Our starting design is a nanobody modelled against a STAS/SEC14 domain-containing protein from Flavobacteriaceae. It sits across a helix and a neighbouring strand of the target, using both its CDR loops and its framework. All the structures and binding effects here come from computation, not measurement.

The target: MVQKINTDFCELHLYTKYAILKVFENVFYDVEKATIVQRKFQDFFENKPFVLISDRNIKHEVDFKLYKSNTLQNIEGLAIVSANPEERERAVLEQPHFSKSFAFFEKLGDAQNWAEAFFR

The starting nanobody: QVQLQESGGGLVQAGGSLRLSCTTSGFTSGIEEVSWFRQAPGEEREFVGRIELDDGSTRYADSVKGRFTISRDNAKNTFYLQMNSLKTEDTAVYYCAAFDSRTGQAYWGQGTQVTVSS

Folding the sequences together gives this model.
Amino acid sequence: MVQKINTDFCELHLYTKYAILKVFENVFYDVEKATIVQRKFQDFFENKPFVLISDRNIKHEVDFKLYKSNTLQNIEGLAIVSANPEERERAVLEQPHFSKSFAFFEKLGDAQNWAEAFFR
Amino acid sequence: QVQLQESGGGLVQAGGSLRLSCTTSGFTSGIEEVSWFRQAPGEEREFVGRIELDDGSTRYADSVKGRFTISRDNAKNTFYLQMNSLKTEDTAVYYCAAFDSRTGQAYWGQGTQVTVSS
């Protein structure tokens, strides 16, 4: 991990070619919050491509409108992580809305392996 | 390559029954479940039910519990959705999907239309 950033609603764990987003319990992660996070990514990655891992093991909500927004710029892969089968059902429904590479994993380590191999 | 194709849709009267088929090919060892989803006109796609490939256990959305049953025919690489006691609100395009837990990928069929008339 190169850097850790905390906001009022999430933790960001930043690596050379990927980031992990950990939204706090019961937060509604909407376009406004995603815009704040995108600025953090812009400052760190400097327009370079990266993978985003959305760790959803702590319960929160995600606004599907973010897929229609410009808050996912330079994200070439998106992984969703949860041990909860209902989150898998939701992630399967989200996949068609993300135009680039998308994956779901139950374990964070598997998502990190996917992200580390992504740009080889 | 993983492929799924739905069939068996059509027009049916309320109270009637219909069986959908999902014919599959190219399944990897990482595919451990098959699910059914549906999308009514103007609505978002929603979960209907799931079958686990290892033990045959099933899970259903509350709106279809007791009316719909998922089953599998291993000899024909086919999954079925038996829909009984159909209601007009069951009118939708029905999709089957598979999830590969090793690659994290979901695979979708093209859908089949079910129309329930009153």
């Amino acid at each position: 991990m190169v850097q850790k950033i905390n906001t009022d609603f999430c933790e960001l764990h930043l690596y050379t070619k990927y980031a992990i987003l950990k939204v706090f319990e019961n937060v509604f992660y909407d376009v406004e919050k995603a815009t704040i996070v995108q600025r953090k990514f812009q400052d760190f990655f400097e327009n370079k491509p990266f993978v985003l891992i959305s760790d959803r093991n702590i319960k929160h909500e995600v606004d599907f409108k973010l897929y229609k927004s410009n808050t996912l710029q330079n994200i070439e892969g998106l992984a969703i992580v949860s041990a909860n089968p209902e989150e898998r059902e939701r992630a399967v429904l989200e996949q068609p809305h993300f135009s680039k590479s998308f994956a779901f994993f139950e374990k964070l380590g598997d998502a990190q392996n996917w992200a580390e191999a992504f740009f080889r | 390559q993983v492929q799924l194709q739905e069939s068996g849709g059509g027009l049916v009267q309320a109270g009637g029954s219909l069986r959908l088929s999902c014919t599959t090919s190219g399944f990897t060892s990482g595919i451990e479940e098959v699910s059914w989803f549906r999308q009514a006109p103007g609505e978002e796609r929603e979960f209907v039910g799931r079958i686990e490939l290892d033990d045959g256990s099933t899970r259903y959305a509350d709106s279809v519990k007791g009316r719909f049953t998922i089953s599998r025919d291993n000899a024909k690489n086919t999954f079925y959705l038996q829909m009984n006691s159909l209601k007009t609100e069951d009118t939708a395009v029905y999709y089957c999907a598979a999830f590969d837990s090793r690659t994290g990928q979901a695979y979708w069929g093209q859908g089949t239309q079910v129309t329930v008339s009153s």

Residues are numbered sequentially along each chain, not by an antibody scheme. At the charged end of the helix, the binder's Glu33 forms a salt bridge with target Arg88, while its Arg50 and Arg59 pair with target Glu89. Further along, framework residues Phe37, Arg45 and Trp108 cover the target's Val92 and Leu93. CDR3 runs beside the strand that carries target Phe102 and Phe104. Each step makes one mutation in the parent sequence, meaning the best design so far, and is compared with it.

If we put tryptophan in place of Gly104 in CDR3, do we lose affinity? Yes, predicted affinity falls sharply. The glycine makes a backbone-to-backbone hydrogen bond with target Phe104, whereas the mutant has no reliable bound arrangement. Backbones this close probably leave little room for a large side chain.

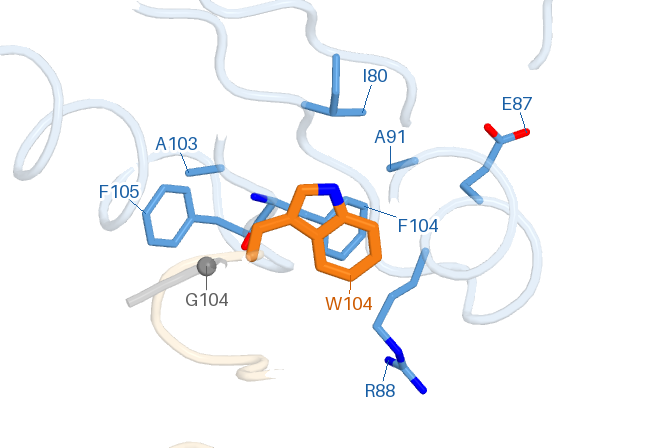
Tryptophan (orange) in place of Gly104 (gray), overlaid on the parent's pose, with target residues in blue, including Arg88, Ala103 and Phe104. Each close-up shows one of several predicted models, with close polar atoms joined by dashes; the text counts only contacts that most of the models share.

How does binding respond to tyrosine in place of Glu33 in CDR1? It is predicted to be severely impaired. The glutamate pairs with target Arg88, and the tyrosine variant cannot be placed on the target with confidence. Trading a complementary charge for a bulky neutral ring is the likely cost.

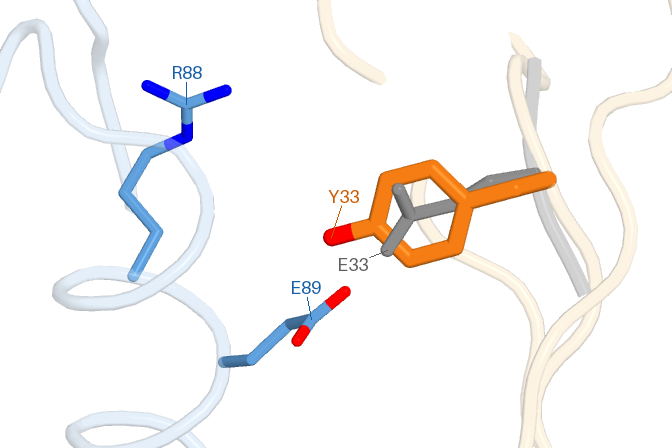
Tyrosine in place of Glu33, with target Arg88 and Glu89.

Suppose we had phenylalanine in place of Ala106 in CDR3. Would this be a poorer binder? No, it is predicted to be a better one. Alanine touches target Val92 and hydrogen-bonds to Gln95 through its backbone. Phenylalanine lies against both and also reaches target Arg88, Phe102 and Phe104, apparently filling a largely hydrophobic space between helix and strand. The backbone bond is no longer seen, but the binder's Trp108 gains a hydrogen bond to Gln95. Phe106 joins the parent sequence.

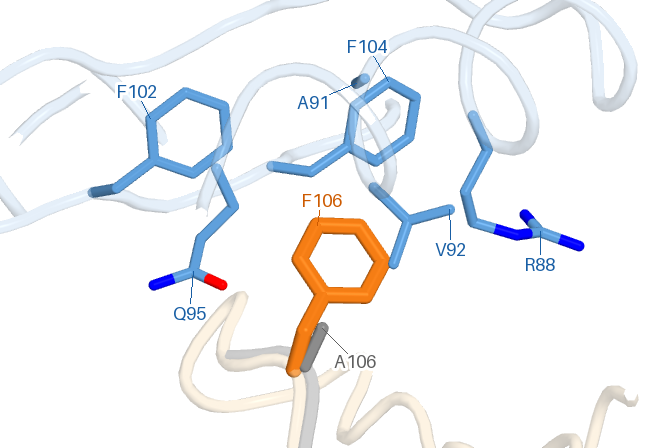
Phenylalanine in place of Ala106, with target Arg88, Val92, Gln95, Phe102 and Phe104.

Does valine in place of Phe99, also in CDR3, cost us affinity? Yes, computed affinity drops a long way. The phenylalanine rests against target Arg88 and Phe104, and with valine no convincing complex emerges. A short, branched side chain probably cannot replace the flat face that a ring offers to an arginine and another aromatic.

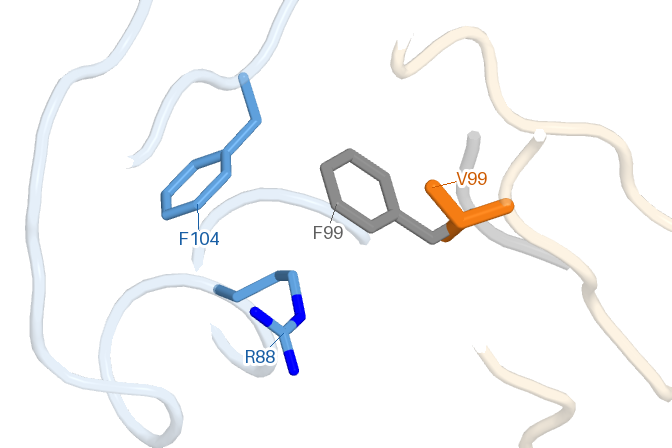
Valine in place of Phe99, overlaid on the parent's pose, with target Arg88 and Phe104.

What is the effect of tyrosine in place of Phe99? Predicted binding is essentially unchanged. Tyrosine keeps the ring contacts with target Arg88 and Phe104 and adds a hydrogen bond to the Phe104 backbone. That bond may only repay the cost of taking a hydroxyl out of water. The parent sequence keeps Phe99.

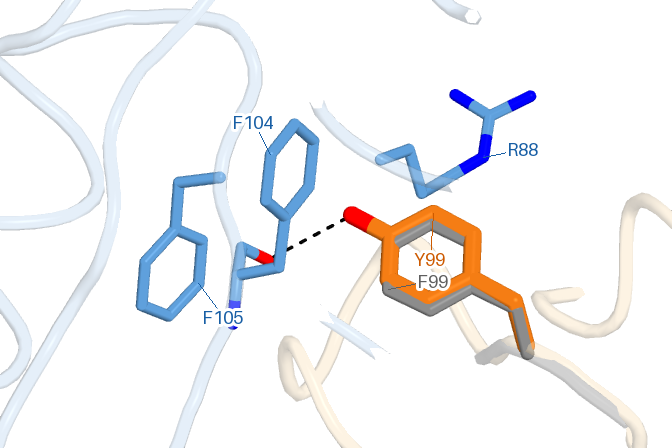
Tyrosine in place of Phe99, with target Arg88, Phe104 and Phe105.

Would tyrosine in place of Arg50 in CDR2 make a poorer binder? Yes, a far poorer one in the prediction. Arg50 has mixed surroundings, forming a salt bridge with target Glu89 while sitting near the like charge of target Arg88. Tyrosine removes that repulsion and still touches Glu89, but cannot pair with its charge. The salt bridge appears to matter more than the repulsion.

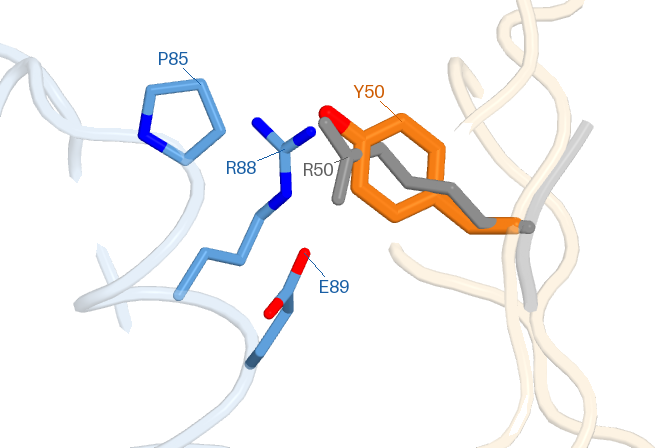
Tyrosine in place of Arg50, with target Pro85, Arg88 and Glu89.

If we try asparagine in place of Arg50, does affinity fall? Yes, it is predicted to fall. The short, neutral amide only grazes target Glu89, so the salt bridge is again missing. The contacts do not explain why this costs less than tyrosine does.

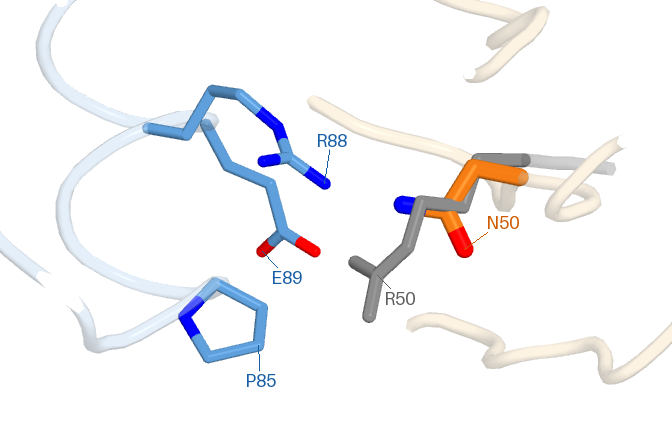
Asparagine in place of Arg50, with target Pro85, Arg88 and Glu89.

What happens with tyrosine in place of Arg59, further along CDR2? Modelled binding is impaired. In the parent sequence, this arginine lies against target Glu89 and forms a salt bridge with it, while tyrosine finds no lasting contact. Glu89 seems best served by having both binder arginines around it.

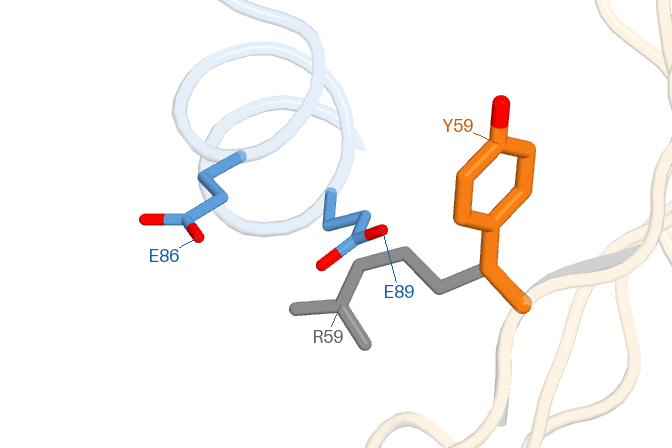
Tyrosine in place of Arg59, with target Glu86 and Glu89.

Suppose leucine stood in place of Glu33. Would the nanobody bind less well? Yes, it is expected to bind much less well. Leucine still leans on target Arg88, as glutamate does, but makes no salt bridge. Together with the tyrosine result at this position, that suggests contact alone is insufficient and the negative charge is what counts.

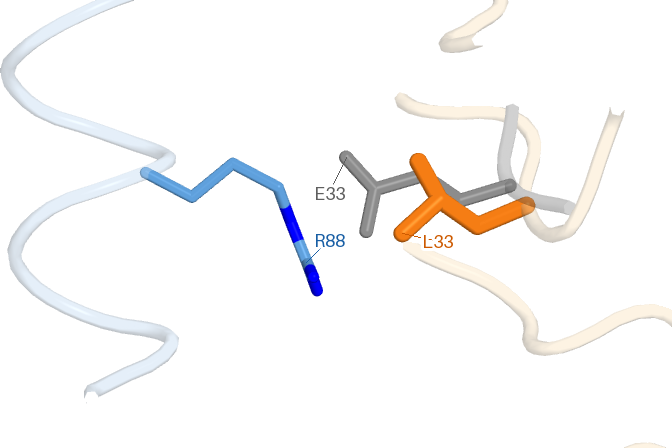
Leucine in place of Glu33, with target Arg88.

With leucine in place of Gln105 in CDR3, do we give up affinity? Yes, predicted affinity declines. Glutamine hydrogen-bonds to the backbone of target Phe102. Leucine has no polar side-chain group to offer the strand, and it only brushes that residue.

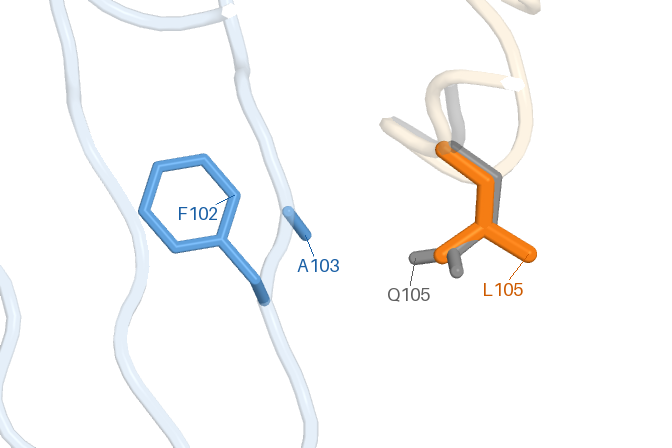
Leucine in place of Gln105, with target Phe102 and Ala103.

How does arginine in place of Gln105 affect binding? Computed binding is weaker. Arginine can donate hydrogen bonds, yet it loses the one to the target's Phe102 backbone and settles on no other partner. Polarity alone seems insufficient, and glutamine's length and geometry probably matter too.

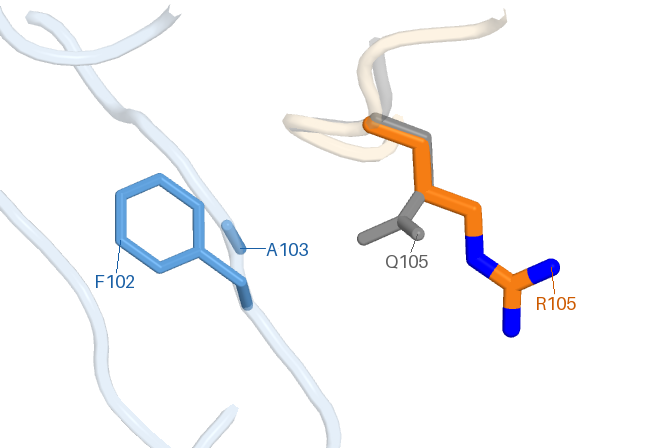
Arginine in place of Gln105, with target Phe102 and Ala103.

Would leucine in place of Gly104 leave us with a poorer binder? Yes, a much poorer one is predicted. Where glycine bonds to the backbone of target Phe104, the leucine variant yields no trustworthy placement. Leucine is smaller than tryptophan but fares similarly, suggesting that the loop needs glycine's tiny size or its unusual backbone freedom.

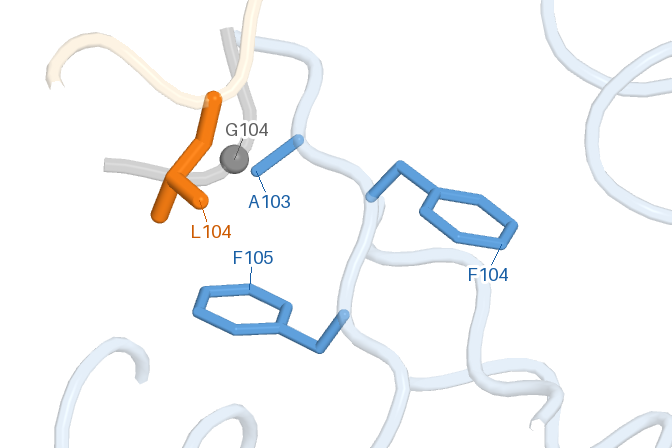
Leucine in place of Gly104, with target Ala103, Phe104 and Phe105.

If we put tryptophan in place of Phe106, is affinity lost? Yes, modelled affinity falls. The larger ring keeps contact with target Arg88, Val92, Phe102 and Phe104, and picks up Ala91 while losing Gln95. Since phenylalanine outperforms both alanine and tryptophan, this space appears to have a preferred size.

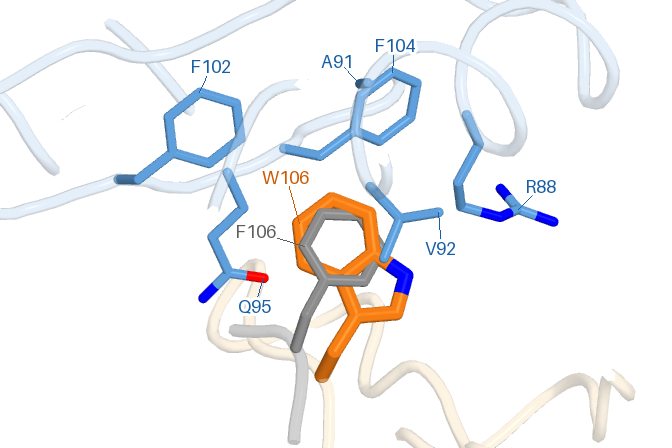
Tryptophan in place of Phe106, with target Arg88, Ala91, Val92, Gln95, Phe102 and Phe104.

What does tyrosine in place of Gln105 do to binding? It impairs it, according to the prediction. The ring lies along target Phe102 and Ala103, but the hydrogen bond to the Phe102 backbone is gone. Leucine, arginine and tyrosine all give up that bond, making it the likeliest reason glutamine is preferred.

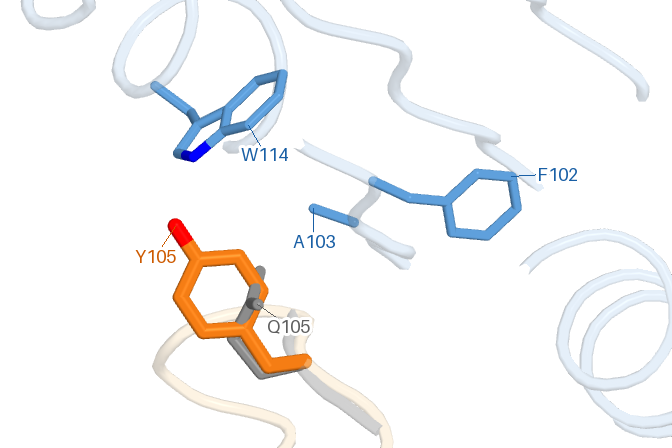
Tyrosine in place of Gln105, with target Phe102, Ala103 and Trp114.

Suppose we had aspartate in place of Glu32 in CDR1. Would the binder be worse off? No, it is predicted to bind better. Neither residue makes a persistent contact with the target, so the contacts do not explain the gain. The shorter side chain might influence the loop that presents neighbouring Glu33, though that is conjecture. Asp32 joins Phe106 in the parent sequence.

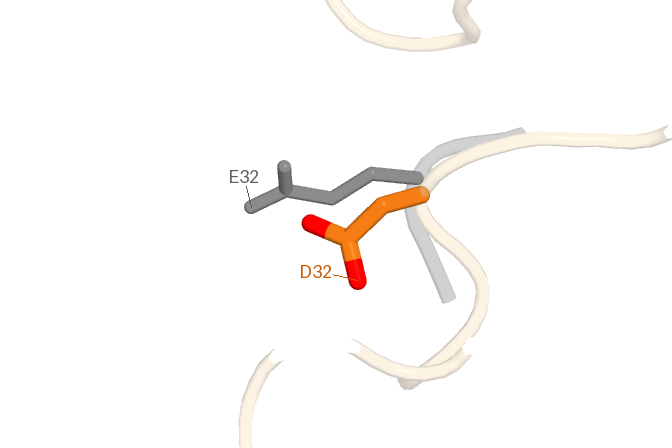
Aspartate in place of Glu32, with no target residue near enough to be drawn.

Do we lose affinity with leucine in place of Phe99? Yes, the computed loss is large. Leucine still touches target Arg88 and Phe104, but other contacts shift. The binder's Gln105 loses its bond to target Phe102, and its Phe106 trades target Arg88 for Ala103. A new hydrogen bond from binder Glu44 to target His97 evidently does not compensate. With tyrosine tolerated and both valine and leucine costly, an aromatic ring here may help hold CDR3 in position.

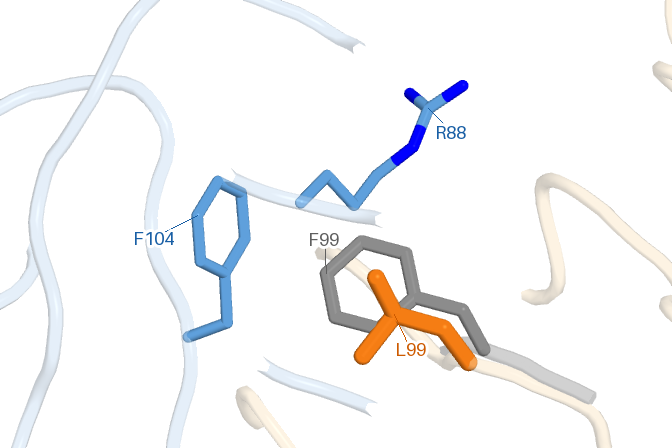
Leucine in place of Phe99, with target Arg88 and Phe104.

How does binding change with isoleucine in place of Ala97, at the base of CDR3? It is predicted to improve. Alanine scarcely reaches target Val92, whereas isoleucine sits against it, plausibly closing a hydrophobic gap. Elsewhere, the binder's Phe37 gains contact with target Glu89, and its Arg45 loses contact with target Leu93. Ile97 is carried forward.

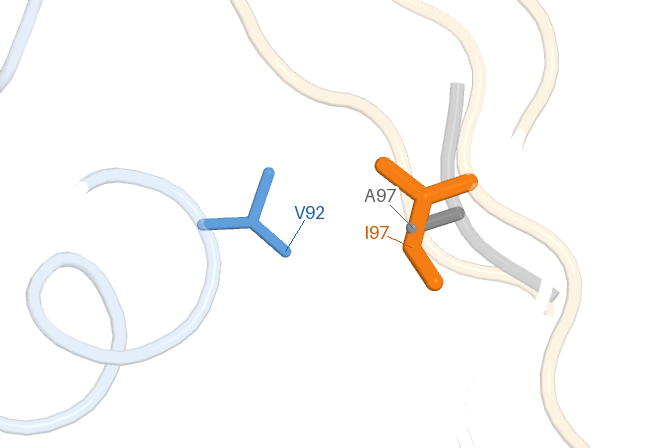
Isoleucine in place of Ala97, with target Val92.

The best design of the series combines Asp32, Ile97 and Phe106. It is predicted to bind far better than the starting nanobody, and its interface is modelled with confidence.

Its sequence: QVQLQESGGGLVQAGGSLRLSCTTSGFTSGIDEVSWFRQAPGEEREFVGRIELDDGSTRYADSVKGRFTISRDNAKNTFYLQMNSLKTEDTAVYYCIAFDSRTGQFYWGQGTQVTVSS

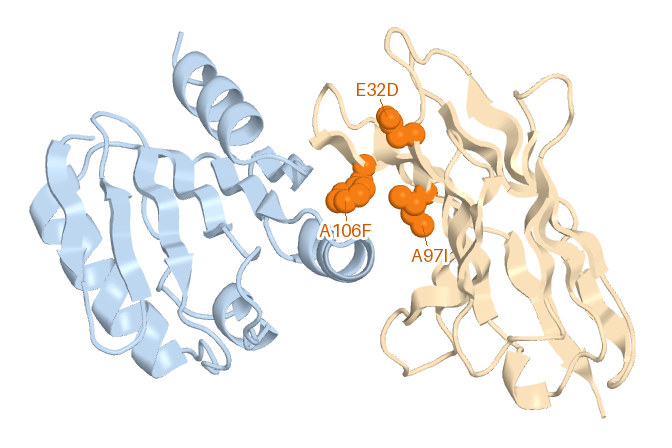
The whole final complex, with the target in pale blue, the binder in pale orange and the side chains that differ from the start as orange spheres.

So what does this target want from a binder? At the charged end of its helix, the predictions favor complementary charges. Target Arg88 takes a glutamate at binder position 33, joined in the final model by the binder's Glu52, and target Glu89 takes arginines at positions 50 and 59. Aspartate is preferred to glutamate at position 32, for reasons that remain unclear.

Around target Val92 and between helix and strand, they favor hydrophobic side chains of a fitting size: isoleucine at binder position 97, phenylalanine at 106, and phenylalanine or tyrosine at 99, with framework Phe37 and Trp108 alongside. Against the strand itself, they favor glycine at binder position 104 and glutamine at 105, both hydrogen-bonded to the target's backbone.

The changes to avoid, on these predictions, are neutral replacements at binder positions 33, 50 and 59, bulk at 104, an aliphatic side chain at 99, a ring as large as tryptophan at 106, and substitutions at 105 that give up the hydrogen bond to the strand.